# Fitting a minibinder to a Flavobacterium cupin

The starting design is a 94-residue minibinder that meets its target, a cupin from an unclassified Flavobacterium, with a helix, a strand and the stretch that follows. All structures and binding effects described here are computational predictions, not measurements.

Target sequence: MQTVVHTAKLLRNEKEVPKSIAHIIIEIVEYVPHSIARKTIIENENNSLTAVSFDEGEIFCEKTTEYDTYIQVIDGNADLTMGKKDIKLKLGESIIIPENTLFCFIANEPFKVTITIIKNSI

Starting binder: GLAEEIIDVLIRNFEKQLKKKGLENSSEKAIEKIKKQIAKVALKQIEEQAKEQAKEGVDPDKMVFVFNSKELTVLAYDRDKGVDEDIIETLVNN

Computed backbone of the complex, before any changes:
């Protein structure tokens, strides 16, 4: 058998997970070779909750919006930078990344996180 | 700016990996050459990717940068977009 590897770096699945059904959080998104994969859990006008997996060697950098970003590690260990700070987050640990902050995830080993953004609502 | 901040992250990660592999005592000249190459390649690719995405109308504040640490390959995406997962499975079922 011949395996064809498509080198997609950032994968996105926008279909929300089904409501009223229990989910095993680490199974919501799978590891994809050479990729960062995102699965929407809840998405609406004011909020975003995604599950994200990182294959080993992947680095993701983003500047947060005007809203804080909440990160929770659900599998593996994540290396995170926020500005000049280097932080290692273990399974079950979480952190709030302030608004307007450059952060980078570095997958020195595979890991999964959830990423939550709650925008101002009146 | 943003490119310089990202390059700093890449350089710090390179230094951490050298220590983990016990290579931090290698030639200082060789290490500095590699750091300069990382910075040069990353800057070029970040600028090219950002320019290309800006031509497509992507808000600079919504750009996400994805790197491969071994190849120094950089791709920029709109935060709200990416490549659909279904494309990857095209040949697996043959």
């Amino acid at each position: 058998m011949q395996t064809v590897v498509h080198t997609a770096k950032l994968l996105r699945n926008e279909k929300e997970v089904p409501k009223s059904i229990a989910h095993i959080i680490i199974e919501i998104v799978e590891y994809v070779p050479h990729s960062i994969a995102r699965k929407t859990i809840i998405e609406n006008e004011n909020n975003s909750l995604t599950a994200v997996s990182f294959d080993e060697g992947e680095i993701f950098c983003e500047k947060t919006t005007e809203y804080d970003t909440y990160i929770q590690v659900i599998d593996g260990n994540a290396d995170l930078t926020m500005g000049k700070k280097d932080i290692k987050l273990k399974l079950g640990e979480s952190i709030i990344i302030p608004e307007n902050t450059l952060f980078c995830f570095i997958a020195n080993e595979p890991f999964k996180v959830t990423i939550t953004i709650i925008k101002n609502s009146i | 700016g943003l490119a310089e901040e990202i390059i700093d992250v890449l350089i710090r990660n390179f230094e951490k990996q050298l220590k983990k592999k016990g290579l931090e005592n290698s030639s200082e000249k060789a290490i500095e050459k590699i750091k300069k190459q990382i910075a040069k390649v990353a800057l070029k690719q970040i600028e090219e990717q950002a320019k290309e995405q800006a031509k497509e109308g992507v808000d600079p504040d919504k750009m996400v940068f994805v790197f491969n640490s071994k190849e120094l390959t950089v791709l920029a995406y709109d935060r709200d977009k990416g490549v659909d997962e279904d494309i990857i499975e095209t040949l697996v079922n043959n």

The binder's first helix lies across target Ile59, Cys61, Thr81, Leu102, Cys104 and Ile106. Its strand pairs, backbone to backbone, with the target strand bearing Ile59 and Cys61, and its later residues reach the target's N-terminal segment. Each candidate is compared with the parent sequence, the best design up to that point.

## The helices

Binder Lys36, in the second helix, has no steady target contact. What does changing Lys36 to Glu do to affinity?

Result: It leaves predicted affinity about unchanged, and the parent sequence stays. Glu36 also makes no steady contact, so the reversed charge probably has little to act on.

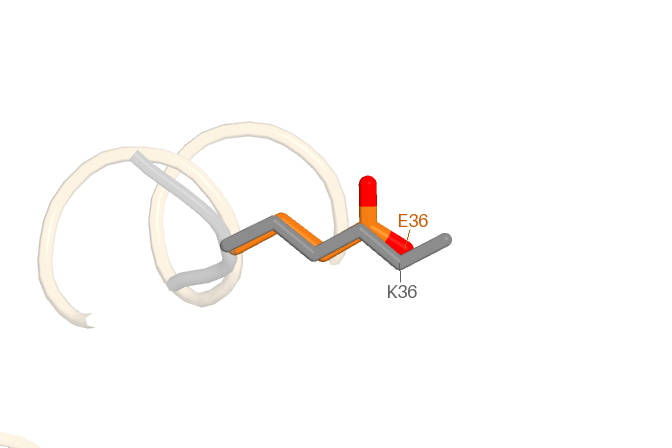
Lys36 to Glu, with the old side chain gray and the new one orange; target residues, blue in these close-ups, are too distant to appear here. Throughout, dashed lines are the polar contacts of just the one model drawn; only those that persist from model to model count as bonds in the text.

Binder Arg12 forms a salt bridge with target Asp86 and a hydrogen bond to the Gly83 backbone, close to the like charge of Lys84. Binder Ile88 rests on target Leu11. Do Arg12 to Lys and Ile88 to Leu give better affinity than the parent sequence has?

Result: No, poorer predicted affinity. Lys12 keeps the salt bridge but not the hydrogen bond, and Leu88 has no steady contact. Binder Asn13 also loses its bond to target Asn108. Arginine's broad tip may serve two partners better than lysine's does, but either replacement could be responsible.

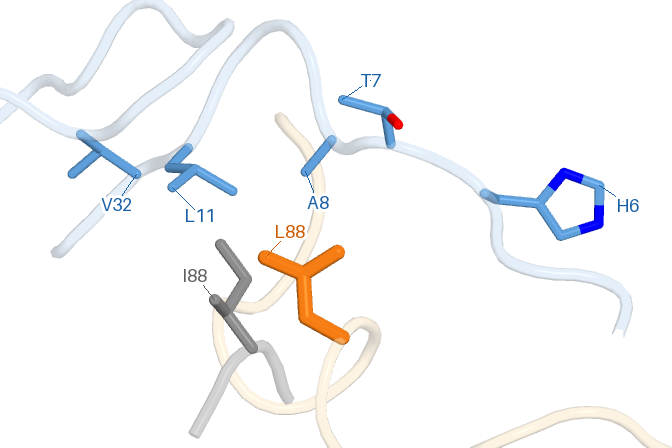
Ile88 to Leu, with target His6, Thr7, Ala8, Leu11 and Val32.

Binder Leu10 sits against target Ile59, and binder Gln17 hydrogen-bonds to target Asn108. Is the effect of Leu10 to Tyr with Gln17 to Trp positive, negative or null?

Result: Strongly negative for predicted affinity. The model cannot place this candidate with confidence. The large rings may crowd the helix face, though there are no reliable contacts to check.

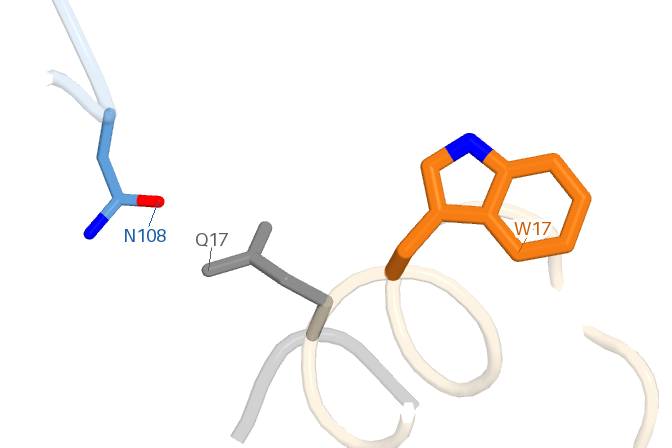
Gln17 to Trp, with target Asn108.

Binder Val9 lies on target Thr81 and Cys104, while binder Arg12 holds Gly83 and Asp86. Will Val9 to Gln and Arg12 to Tyr let the binder engage more strongly?

Result: No, far less strongly in the prediction, with no dependable bound arrangement. Glutamine puts a longer, polar group in a packing position, and tyrosine cannot form the salt bridge. Either might explain the loss.

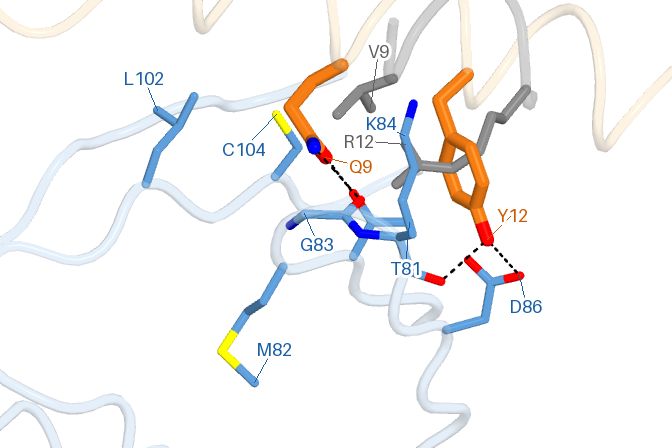
Arg12 to Tyr and Val9 to Gln, with target Thr81, Gly83, Lys84, Asp86 and Cys104.

Binder Phe65 makes a backbone hydrogen bond with target Cys61. What happens to affinity with Phe65 to Met, together with Arg12 to His at the Asp86 salt bridge?

Result: Predicted affinity falls sharply, and the binder's position is again uncertain. Histidine is short and mostly neutral, so it plausibly fails to satisfy Asp86, but the methionine's share is unknown.

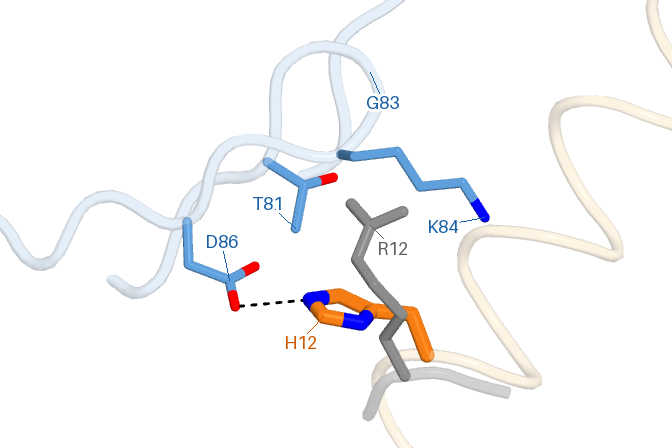
Arg12 to His, with target Thr81, Gly83, Lys84 and Asp86.

## The strand and its flanks

Binder Leu2 touches target Leu102, and binder Val64, in the loop before the strand, covers target Phe60 and Glu62. Do Leu2 to Val and Val64 to Ile give better affinity?

Result: Yes, better predicted affinity, and this candidate becomes the parent sequence. Ile64 keeps both contacts and adds target Leu10, while Val2 only grazes Leu102. Binder Asp61 gains a salt bridge with target Lys63, and the binder's Asp78 backbone bonds to target Arg12. Isoleucine's extra carbon probably fills space, though the replacements are not tested apart.

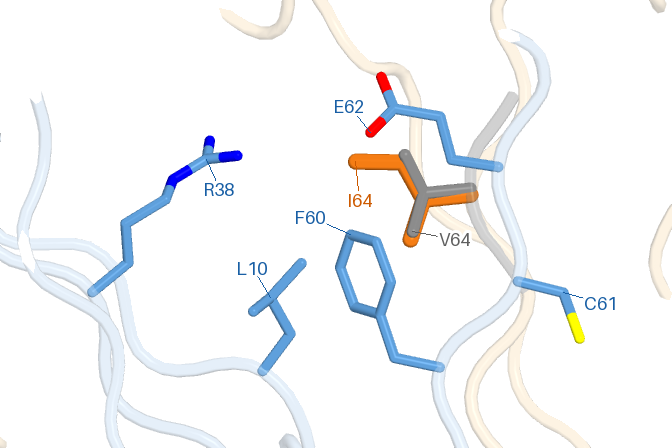
Val64 to Ile, with target Leu10, Phe60 and Glu62.

Binder Ile64 now spans target Leu10, Phe60 and Glu62. Binder Ser69 makes two hydrogen bonds to the target's Gly57 backbone, one from its own backbone. Is the effect of Ile64 to Val with Ser69 to Phe positive, negative or null?

Result: Negative, with a large predicted loss. Val64 no longer reaches Leu10, and the Lys63 and Arg12 contacts vanish. Phe69 leans on Gly57 and Ile59 but keeps only the backbone-to-backbone bond. Both the smaller residue and the missing hydroxyl may contribute.

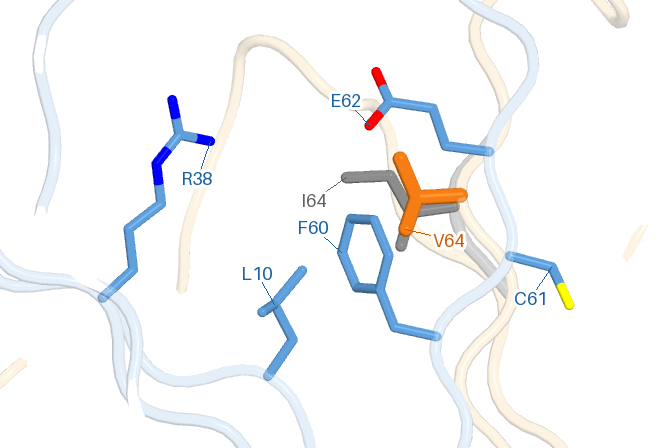
Ile64 to Val, with target Leu10, Phe60 and Glu62.

Binder Ser69 still has both bonds to target Gly57, and binder Glu71 just brushes target Lys9. Will Ser69 to His and Glu71 to Gln strengthen engagement?

Result: No, weaker binding is predicted. The binder shifts, and Gln71 skims target Val5 and His6. His69, like phenylalanine, trades the side-chain bond for packing on Gly57 and Ile59, which suggests that a small hydroxyl suits this spot better than a ring.

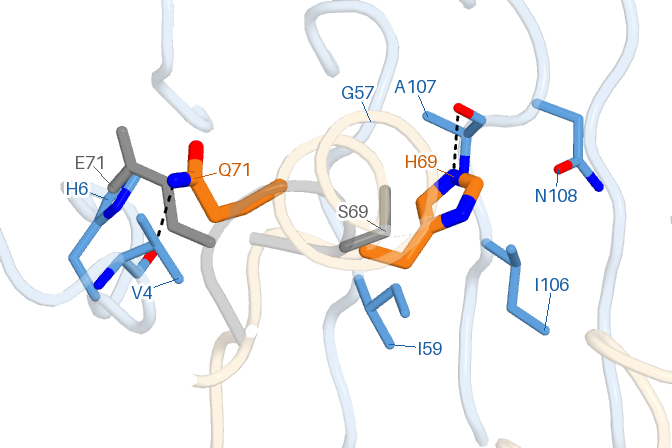
Ser69 to His and Glu71 to Gln, with target Val4, His6, Gly57 and Ile59.

Binder Val66 contacts target Lys9 and Ile36, and binder Val83 is only just in reach of target Glu14. What do Val66 to Thr and Val83 to Ala do to affinity?

Result: They leave predicted affinity about the same, so the parent sequence stays. Thr66 keeps Ile36, probably because threonine has valine's branched shape. Ala83 remains marginal, now near target Leu10 and Arg12.

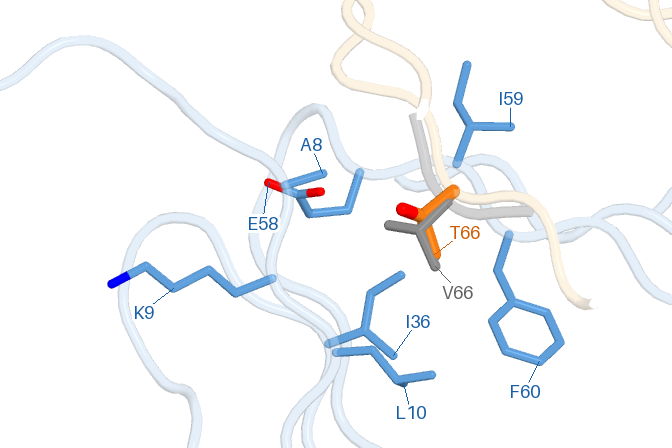
Val66 to Thr, with target Ala8, Lys9, Leu10, Ile36 and Phe60.

Binder Phe65 meets the target through its backbone bond with Cys61. Does Phe65 to Leu, alone, give better affinity?

Result: Yes, far better predicted affinity, and Leu65 is carried forward. The backbone bond persists while the binder shifts: its Ile6, Lys62 and Val66 gain packing on target Leu102, Thr65 and Phe60, respectively. A few polar contacts go, including the Lys63 salt bridge. The smaller side chain may let the binder settle better, but its own contacts do not explain the gain.

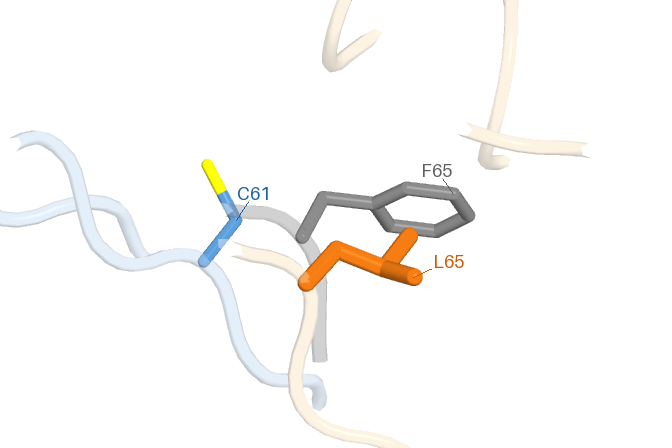
Phe65 to Leu, with target Cys61.

Binder Glu32 has no steady target contact, and Leu65 pairs with target Cys61. Is the effect of Glu32 to Gln with Leu65 to Phe positive, negative or null?

Result: Sharply negative in the prediction. The binder shifts, gaining contacts around target Gly83 and Lys84 but losing packing on Thr65 and Phe60, along with that of its Leu10 on Ile59. Gln32 makes no steady contact either, so the returning ring is the likely cause.

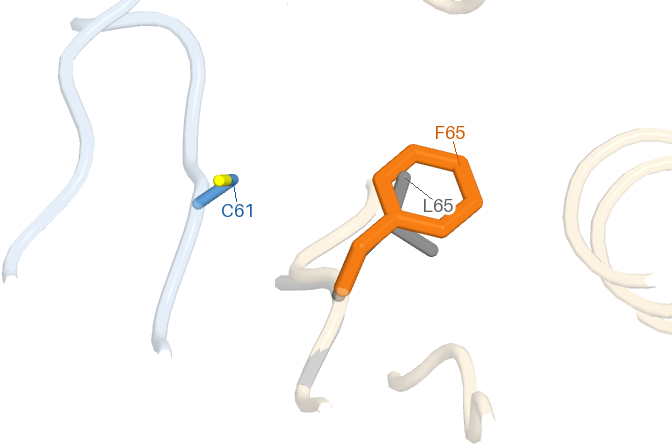
Leu65 to Phe, with target Cys61.

Binder Phe67 both packs against target Ile59 and pairs with its backbone. Will Phe67 to Leu let the binder engage more strongly?

Result: No, less strongly, as modelled. Leu67 keeps both interactions and the first helix gains some contacts, but binder Val66, Asn68 and Glu71 lose packing on target Phe60, packing on Ala8 and a bond to Thr7, respectively. The ring's bulk seems to help position its neighbours.

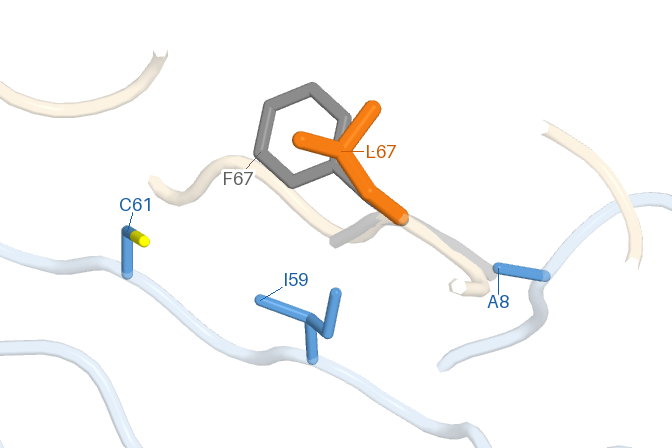
Phe67 to Leu, with target Ala8, Ile59 and Cys61.

Binder Val66 now touches target Ala8, Ile36 and Phe60, and binder Ser69 bonds twice to Gly57. What do Val66 to Thr and Ser69 to Pro do to affinity?

Result: They lower predicted affinity greatly. Thr66 retains only Ile36. Pro69 touches Ile59 but loses both Gly57 bonds, having neither a hydroxyl nor a backbone NH. Since threonine was tolerated earlier, proline is the likelier cause.

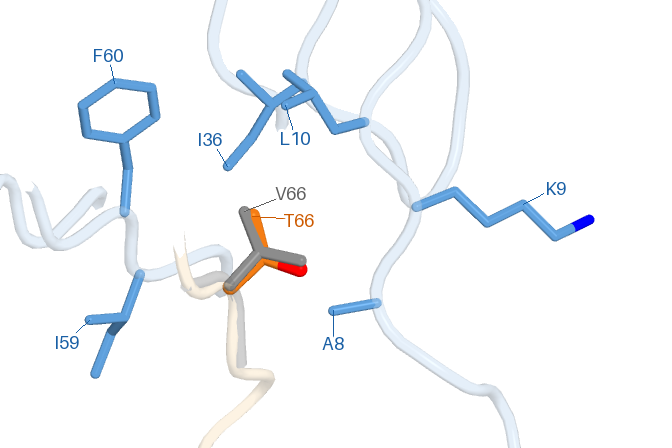
Val66 to Thr, with target Ala8, Ile36 and Phe60.

## Around the third helix and along the first

Binder Gln17 hydrogen-bonds to target Asn108. Binder Glu71 lies on target Val5 and Thr7 and hydrogen-bonds to the latter. Do Gln17 to Tyr and Glu71 to Ala give better affinity?

Result: No, poorer predicted affinity. Tyr17 finds no steady contact, and Ala71 keeps the packing without the bond. Either lost hydrogen bond could account for the decline.

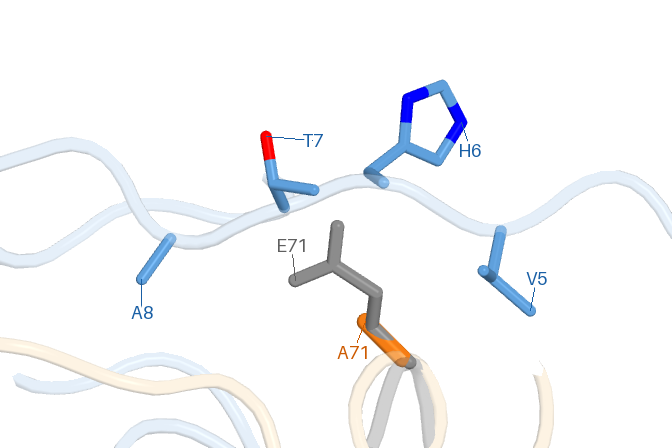
Glu71 to Ala, with target Val5, His6, Thr7 and Ala8.

Binder Val66 rests on target Ala8, Ile36 and Phe60, while binder Thr73 has no steady contact. Is the effect of Val66 to Thr with Thr73 to Leu positive, negative or null?

Result: Positive for predicted affinity, and both replacements enter the parent sequence. Thr66 keeps only Ile36 and Leu73 makes no steady contact, but binder Glu85 now packs against target Met1 and bonds to its backbone. Leucine favors helices and may steady this region, although neither replacement can take sole credit.

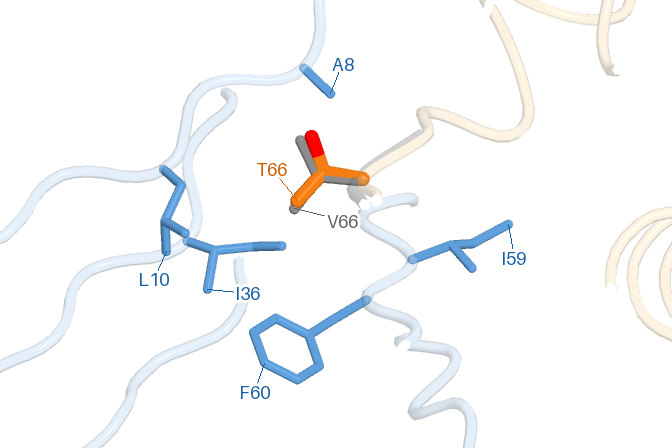
Val66 to Thr, with target Ala8, Leu10, Ile36 and Phe60.

Binder Val9 still sits on target Thr81 and Cys104. Will Val9 to Thr let the binder engage more strongly?

Result: No, about as strongly by prediction, and Val9 stays. Thr9 keeps both contacts, so a compact, branched shape may matter more here than being wholly nonpolar.

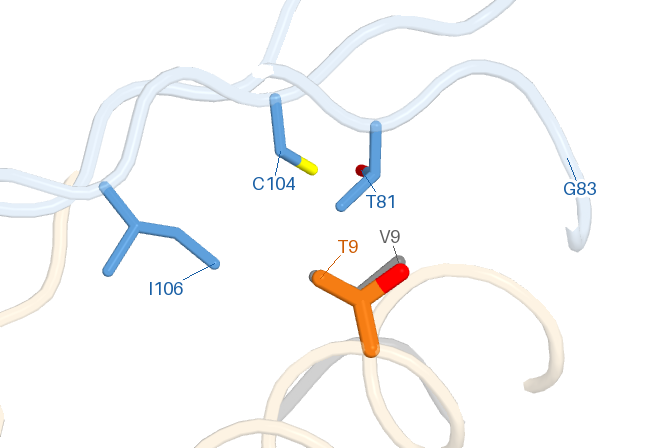
Val9 to Thr, with target Thr81, Gly83, Cys104 and Ile106.

## What the target wants

The best design carries Leu2 to Val, Val64 to Ile, Phe65 to Leu, Val66 to Thr and Thr73 to Leu. Its modelled interface is confident, and it is predicted to bind far better than the starting design.

Final binder: GVAEEIIDVLIRNFEKQLKKKGLENSSEKAIEKIKKQIAKVALKQIEEQAKEQAKEGVDPDKMILTFNSKELLVLAYDRDKGVDEDIIETLVNN

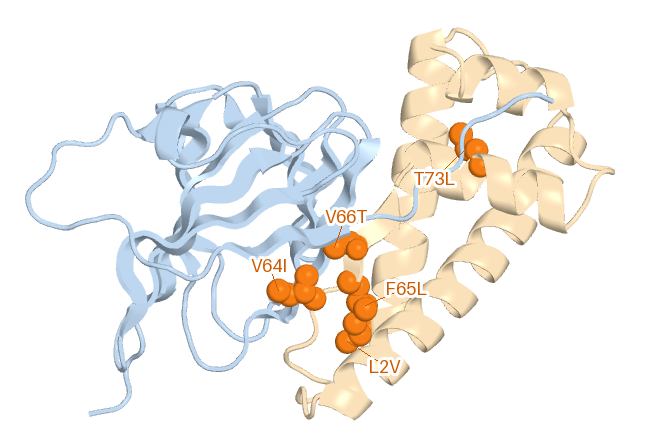
The final complex, with the target pale blue, the binder pale orange and side chains that differ from the start as orange spheres.

The predictions favor a binder strand paired with target Ile59 and Cys61. Around that pairing they favor isoleucine at binder position 64, reaching target Leu10, Phe60 and Glu62; leucine at 65; a small branched residue at 66, against Ile36; phenylalanine at 67; and serine at 69, bonded to Gly57. Beyond the strand, binder Glu71 bonds to target Thr7 and Glu85 to Met1.

On the first helix, they favor keeping nonpolar Ile6 and Leu10, valine or threonine at 9, and arginine at 12 facing target Asp86.

The clearest things to avoid are phenylalanine at binder position 65 and leucine at 67. On the weaker evidence of paired replacements, the predictions also disfavor rings at 10, 12, 17 and 69, and proline at 69.